# Substitutions in an antibody Fv against ORF117

The target is uncharacterized protein ORF117 from Acidianus two-tailed virus.

Target sequence: MGVWSVVLYLLNTLIVPFRDERAKFEIERVSAEEAKKIIQMHNSQFVSAIGHSASANALSLLLGVAVPVNRTEVFFNVGDEAIAMALKKRLAEGQVLRTVQELEAVGFDLYYIKRVQ

Starting Fv, with heavy chain (HC) and light chain (LC) each numbered sequentially: VH: QVQLVQSGAEVKKPGASVKVSCKGSGYTSEDYLIHWVRQAPGQRLEWIGEILVDIELPKYNQKFKGRVTLTVDISASTAYMELSSLRSEDTAVYYCARSDRQSIIRIFDIWGQGTLVTVSS VL: DVVMTQSPLSLPVTPGEPASISCRSSQSLPPYNGKNPLNWYLQKPGQSPQLLIYGASKRASGVPDRFSGSGSGTDFTLKISRVEAEDVGVYYCMQTVQGPYTFGQGTKVEIK

A model of the two together, with the target as the first chain:
């Protein structure tokens, strides 16, 4: 492949910043298994934009990979992708999720996001 | 000063298990992964697996699947590698090493001193 | 698995002379966040490995500037501009693009 291709972000929010005056995104809800396949199609290369260990740990449990804690600003270019996790309940301060069962009790949705324009 | 200190040498018979410890000091262990790497006599280094300390999430080299278990005791800042069903070809020096969880490029910046495991009948 | 191949495997060097070690991967190692996922370690006699170069070209803390790394894709090089007696040991490259992480065979550098 030629020049730097798309970036796959890992997010804990559906907020998708961009620098252009307008953008179009496609967003679909996905399973953990579908998310794992997307990661595999990117050779397990992704950029974490998850700034808190609890969220990084939760996504690590779901994806079976170590998700970095990395506070960084994300701005989507055309073709960029993301896997976003949205927890259904707010975590208590200092709460640690160590198992998938604990995460399922909190509840979550996973989304695949692609900037198409 | 940051260091990783491993348990002492072990002599085992074929079929036995060995558990090697790796105690970290001088850093916050939850921010790191611990990797295990071995070196048989005259052989290259071989990655065994990693564990994200904060949640005890392991990932293994499939070559060792079913025989290796990685665990942590966070309160003791100690990681463990257990290798079961030992064979003579498992004779090697076993190292632990750390990498920062914030980098997906696994940079092993600090290594333990190594633990010789000898498997002989 | 990604196979890492080093050459030469044995490198006797006269003190003060340069040395160059090649590391090639069986498949391209795409950069992650602008960093090449290729590291170099030195294992001195009787010691554990120590980090020398990370990201193909970045020197670890305390590593003298006579060591330099370069390369991308499948071809990587470690250079020592002037070999000193303390540089003897086995040099390993390691890829970190995908598990299992794999090392080259090692290049034994020794003073002749």
């Amino acid at each position: 492949m030629g020049v730097w291709s798309v970036v796959l972000y890992l997010l804990n929010t559906l907020i998708v910043p961009f620098r252009d005056e307008r953008a179009k995104f496609e967003i679909e809800r996905v399973s953990a298994e579908e998310a794992k396949k997307i990661i595999q199609m990117h050779n397990s290369q992704f950029v974490s934009a998850i700034g808190h260990s609890a969220s990084a740990n939760a996504l690590s449990l779901l994806l079976g990979v170590a998700v970095p804690v990395n506070r960084t600003e994300v701005f989507f270019n055309v073709g960029d992708e993301a896997i976003a996790m949205a927890l259904k309940k707010r975590l208590a301060e200092g709460q640690v999720l160590r198992t998938v069962q604990e995460l399922e009790a909190v509840g979550f949705d996973l989304y695949y996001i692609k900037r198409v324009q | 000063q940051v260091q990783l200190v491993q348990s002492g040498a072990e002599v085992k018979k074929p079929g036995a298990s060995v558990k090697v410890s790796c105690k970290g000091s001088g850093y916050t262990s939850e921010d790191y992964l611990i990797h295990w790497v071995r070196q048989a006599p005259g052989q290259r280094l071989e990655w065994i697996g990693e564990i994200l300390v904060d949640i005890e999430l392991p990932k293994y080299n499939q070559k060792f699947k079913g025989r290796v278990t990685l665990t942590v005791d966070i309160s003791a800042s100690t990681a463990y590698m257990e290798l079961s069903s030992l064979r003579s070809e498992d004779t090697a020096v076993y190292y632990c090493a750390r990498s920062d969880r914030q980098s997906i490029i696994r940079i092993f910046d600090i290594w333990g001193q190594g633990t010789l495991v000898t498997v002989s009948s | 698995d990604v196979v890492m191949t080093q050459s030469p495997l044995s490198l006797p060097v006269t003190p003060g002379e340069p040395a160059s070690i090649s590391c090639r991967s069986s498949q391209s190692l795409p950069p992650y966040n602008g960093k090449n996922p290729l590291n170099w370690y030195l294992q001195k006699p009787g010691q554990s490995p120590q980090l020398l170069i990370y990201g193909a070209s970045k020197r670890a803390s305390g590593v003298p500037d006579r060591f330099s790394g370069s390369g991308s894709g499948t071809d990587f090089t470690l250079k020592i501009s002037r070999v000193e007696a303390e540089d003897v040991g086995v040099y390993y490259c390691m890829q970190t693009v995908q598990g299992p992480y794999t090392f080259g065979q090692g290049t034994k550098v020794e003073i002749k």

All structures and binding outcomes here are computed predictions, untested by experiment.

## HC D54V, HC I104Q and LC V97F

Introduced together, HC D54V, HC I104Q and LC V97F are a predicted improvement for binding. In CDR-H2, HC Asp54 hydrogen-bonds to target Asn57 and has a backbone hydrogen bond with Arg98, whereas valine packs against target Asn57 and Val96. In CDR-H3, HC Gln104 reaches target Pro68, where isoleucine has no steady partner. In CDR-L3, the larger LC Phe97 turns a glancing contact with target Gln45 into packing.

Closer packing may explain the gain, but no single substitution can be credited. All three are carried forward as the running best.

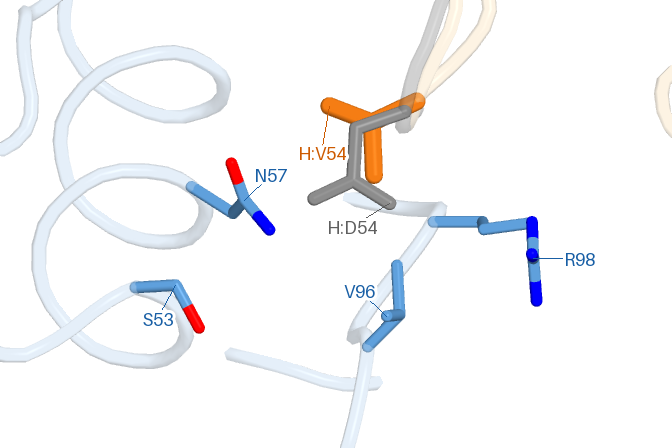
HC D54V, with the old side chain in gray, the new one in orange, and target Ser53, Asn57, Val96 and Arg98 in blue. Throughout, dashed lines are the polar contacts of just the one model drawn; the discussion ignores those that don't recur across predictions.

## HC I55Q

With HC I55Q, predicted binding gets far worse. HC Ile55 in CDR-H2 lies against Asn57, Ser60 and Leu61 on a target helix, and the glutamine mutant cannot be placed on the target with confidence. A branched, nonpolar side chain probably suits this surface better than a flexible amide, which is costly to bury. Isoleucine stays.

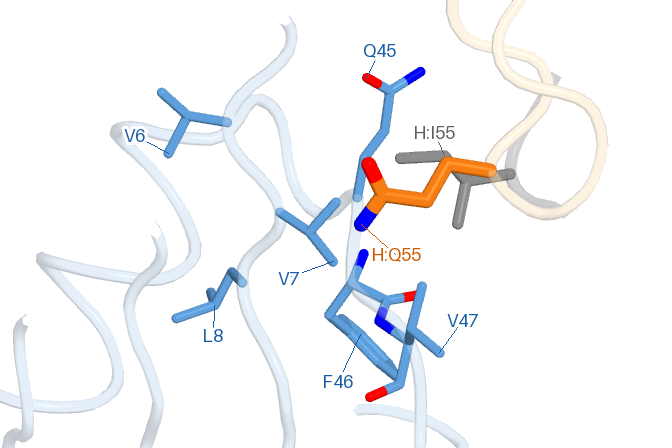
HC I55Q, with the old binder laid onto the new pose, near target Val6, Val7, Leu8, Gln45, Phe46 and Val47.

## HC I55T, HC R101Q and LC N33W

For HC I55T, HC R101Q and LC N33W, the computed verdict is far worse. In the running best, HC Ile55 packs against the helix, HC Arg101 in CDR-H3 hydrogen-bonds to target Asn57 and the Val67 backbone, and LC Asn33 in CDR-L1 grazes target Val47. The mutant has no reliable pose. This fits a need for nonpolar packing at HC position 55, although either other substitution could contribute. None is kept.

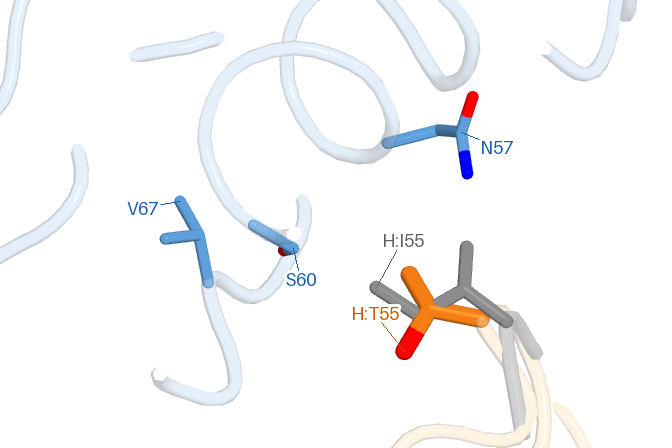
HC I55T, with the old binder laid onto the new pose, near target Asn57, Ser60 and Val67.

## HC Q102W

Against the target, the HC Q102W form is predicted to perform far worse than the running best. HC Gln102 in CDR-H3 packs against target Val69 and hydrogen-bonds to its backbone, while tryptophan keeps only the packing. Nearby, HC Arg101 trades its bond to target Val67 for contacts with Val69, and HC Gln104 moves from target Pro68 to Val47. The bulky indole seems to disturb how the loop sits, and glutamine is retained.

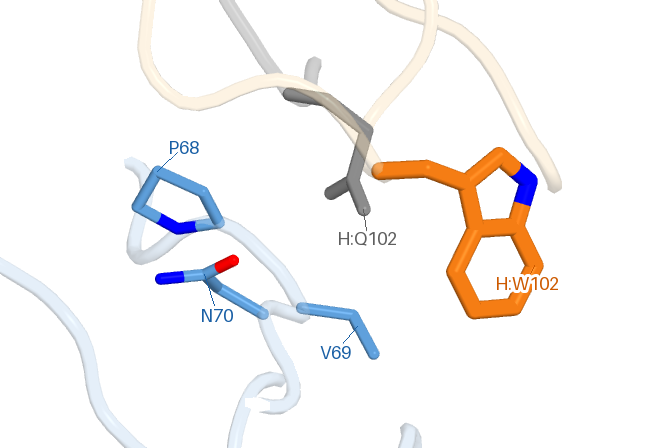
HC Q102W beside target Pro68, Val69 and Asn70.

## LC Y32M

In silico, LC Y32M should leave affinity about the same. LC Tyr32 in CDR-L1 rests against target Gln45 and hydrogen-bonds to the Phe46 backbone, whereas methionine only brushes Gln45. LC Phe97 gains a backbone hydrogen bond with target Gln45, and HC Gln102 loses its hold on target Val69. The tyrosine contacts appear dispensable, but the running best is unchanged.

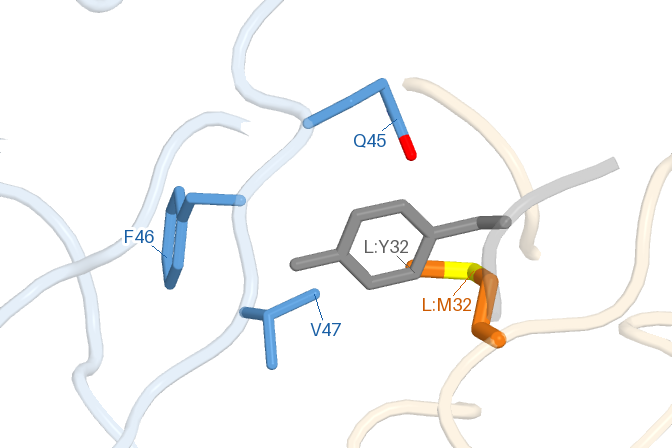
LC Y32M beside target Gln45, Phe46 and Val47.

## LC Y32L

LC Y32L registers as possibly neutral for predicted affinity. Leucine preserves packing against target Gln45 but has no hydroxyl to bond with Phe46. LC Pro30 and Pro31 pick up target Trp4, and HC Leu33 meets target Ala66, while HC Gln104 leaves target Pro68. As with methionine, the result suggests that an aromatic ring is optional here. Leucine is not adopted.

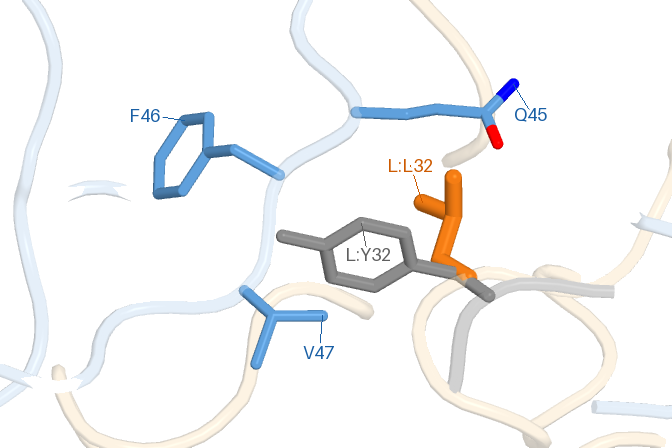
LC Y32L beside target Gln45, Phe46 and Val47.

## HC S103G

Introduced into this binder, HC S103G is an improvement for modelled binding. HC Ser103 in CDR-H3 has no lasting target contact, but glycine forms a backbone-to-backbone hydrogen bond with target Val69. Glycine allows conformations that other residues disfavor, which may let the two loops pair more closely.

Elsewhere, HC Asp31 gains a hydrogen bond to target Ser53, HC Arg101 gains one to the target Ala56 backbone, and HC Ile55 reaches target Arg98. These gains apparently outweigh the loss of the HC Gln102 hydrogen bond and of some packing by HC Val54 and Gln104. Glycine joins the running best.

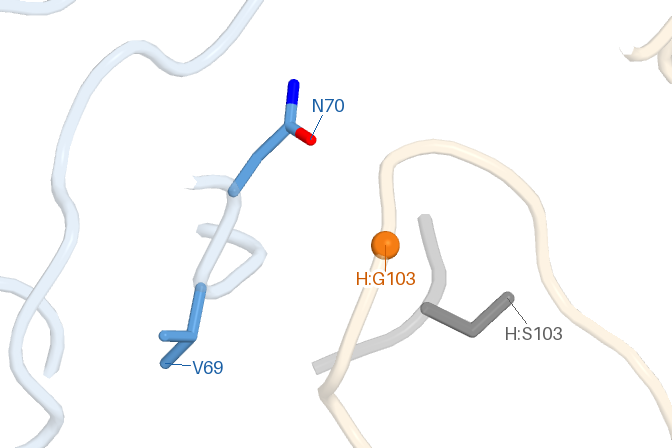
HC S103G, with the old binder laid onto the new pose, near target Val69 and Asn70.

## HC R101F

When it comes to HC R101F, predicted binding gets much worse. HC Arg101 now hydrogen-bonds to target Asn57 and Ser60 and to the backbones of Ala56, Val67 and Val69. Phenylalanine packs against target Ala66, Val67 and Pro68 but makes none of those bonds. A nonpolar ring probably leaves this site's polar groups unsatisfied, and arginine stays.

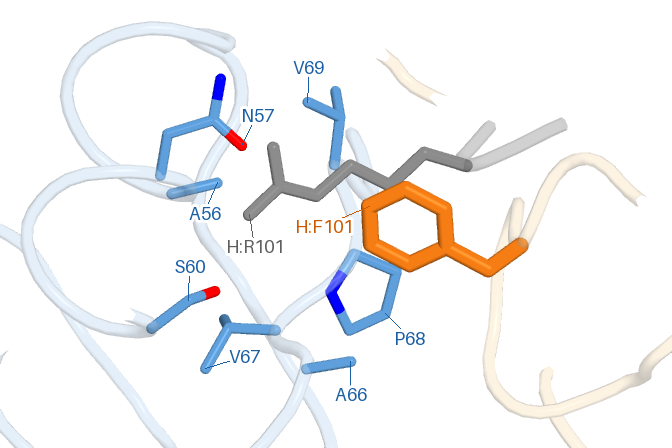
HC R101F among target Ala56, Asn57, Ser60, Ala66, Val67, Pro68 and Val69.

## LC N36S

For LC N36S, the computed verdict is slightly better. Neither asparagine nor the smaller serine holds a steady target contact from this CDR-L1 position, so the contacts do not explain the gain. Serine is carried forward.

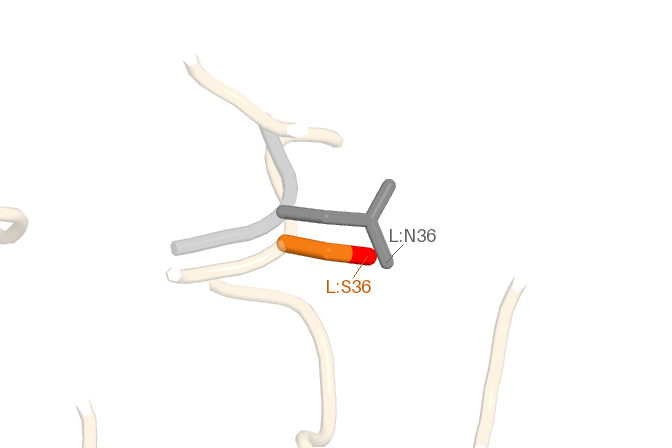
LC N36S, with no target residue close enough to be drawn.

## HC R101I, HC Q104L and LC F97V

The form carrying HC R101I, HC Q104L and LC F97V is expected to perform far worse than the running best. Isoleucine cannot supply the side-chain hydrogen bonds of HC Arg101. Leucine likewise removes the amide of HC Gln104, which by now bonds to the backbones of target Phe46 and Ser48. Valine shrinks LC Phe97 beside target Gln45.

No dependable pose emerges. Lost polar contacts are a plausible cause, though the three effects cannot be separated. The mutant is set aside.

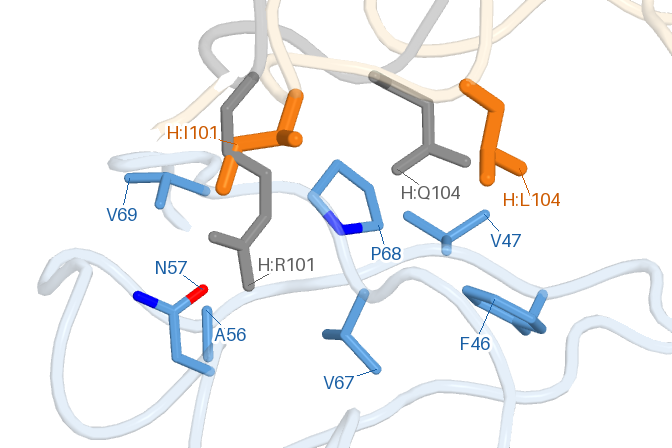
HC R101I and HC Q104L with target Phe46, Val47, Ala56, Asn57, Val67, Pro68 and Val69.

## LC F97V

In silico, LC F97V alone should not appreciably alter affinity. Valine still packs against target Gln45, although the backbone hydrogen bond disappears, and heavy-chain packing shows both gains and losses. This tolerance points to the HC substitutions as the likelier cause of the preceding mutant's decline. The running best keeps phenylalanine.

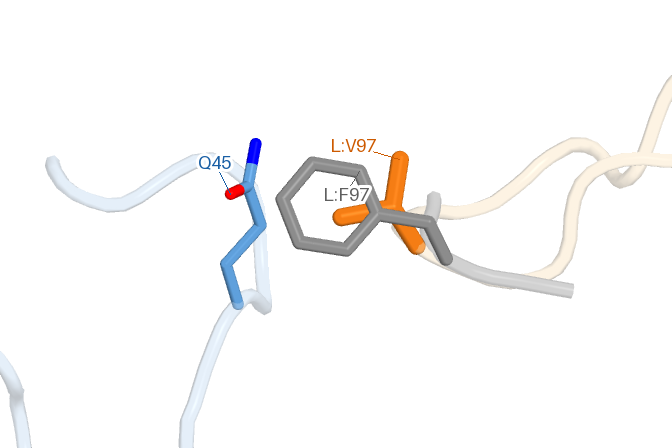
LC F97V beside target Gln45.

## HC R101N

HC R101N registers as possibly making no difference to predicted affinity. Asparagine gives up arginine's bonds to target Ala56, Asn57 and Ser60, but keeps those to the Val67 and Val69 backbones and packs against Pro68. Compared with phenylalanine, this suggests that hydrogen bonding to the target loop matters more than length or positive charge. Arginine remains in the running best.

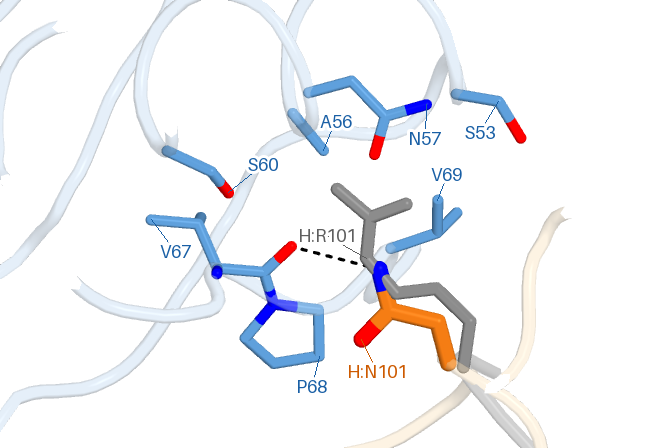
HC R101N among target Ser53, Ala56, Asn57, Ser60, Val67, Pro68 and Val69.

## HC R106M, LC F97I and LC G99A

Introduced together, HC R106M, LC F97I and LC G99A are a predicted setback for binding. HC Arg106 in CDR-H3 hydrogen-bonds to the target Ala66 backbone, whereas methionine finds no stable partner. In CDR-L3, LC Ile97 keeps packing against target Gln45 but loses the backbone bond, and neither LC Gly99 nor alanine steadily engages the target.

Since valine is tolerated at LC position 97, the lost arginine bond is a reasonable suspect, although replacing glycine could also strain its loop. None is kept.

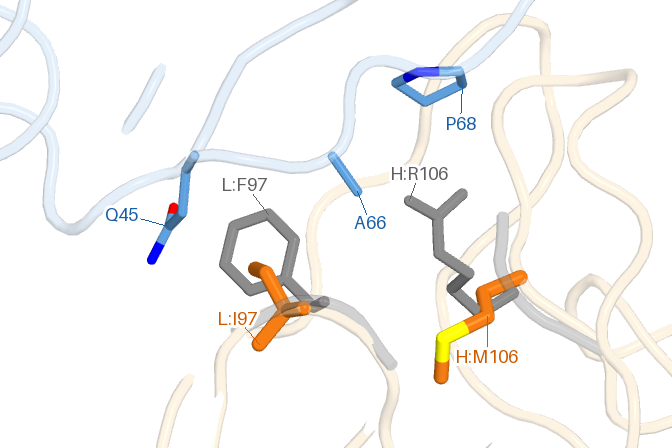
LC F97I and HC R106M with target Gln45, Ala66 and Pro68.

## HC L52Y

With HC L52Y, modelled binding gets far worse. HC Leu52 in CDR-H2 sits against target Ala66, and the tyrosine mutant yields no trustworthy pose. The larger, rigid ring may not fit the available space. Leucine stays.

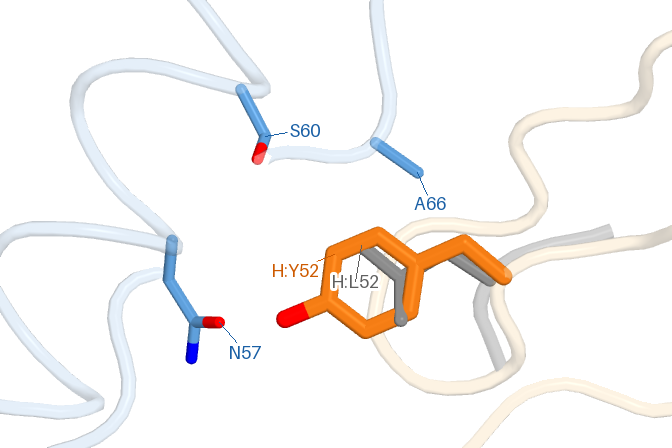
HC L52Y beside target Asn57, Ser60 and Ala66.

## The final design: HC D54V, S103G and I104Q with LC N36S and V97F

The overall best design has a confidently modelled interface and is predicted to bind far better than the starting Fv.

Final sequence: VH: QVQLVQSGAEVKKPGASVKVSCKGSGYTSEDYLIHWVRQAPGQRLEWIGEILVVIELPKYNQKFKGRVTLTVDISASTAYMELSSLRSEDTAVYYCARSDRQGQIRIFDIWGQGTLVTVSS VL: DVVMTQSPLSLPVTPGEPASISCRSSQSLPPYNGKSPLNWYLQKPGQSPQLLIYGASKRASGVPDRFSGSGSGTDFTLKISRVEAEDVGVYYCMQTFQGPYTFGQGTKVEIK

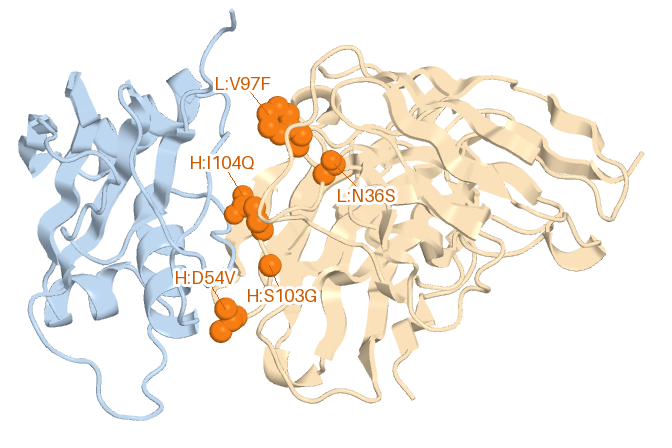
The final complex, with the target in pale blue, the binder in pale orange, and side chains that differ from the start as orange spheres.

## What ORF117 wants from a binder

The predictions favor aliphatic packing from CDR-H2: HC Leu52 against target Ala66, and HC Ile55 against the target helix at Asn57, Ser60 and Leu61. HC Leu57 extends this patch, though it is never varied.

From CDR-H3, they favor hydrogen bonds to the target backbone, especially from Ala66 to Val69. HC position 101 accepts arginine or asparagine, position 102 prefers glutamine to tryptophan, and position 103 benefits from glycine. HC Gln104 and Arg106 add further bonds but, like HC Val54, are tested only in combination. The light chain is more permissive, accepting tyrosine, methionine or leucine at position 32 and phenylalanine or valine at 97.

The predictions argue against large aromatic rings at HC positions 52, 101 and 102, polar replacements for HC Ile55, and exchanging the hydrogen-bonding side chains of CDR-H3 for nonpolar ones.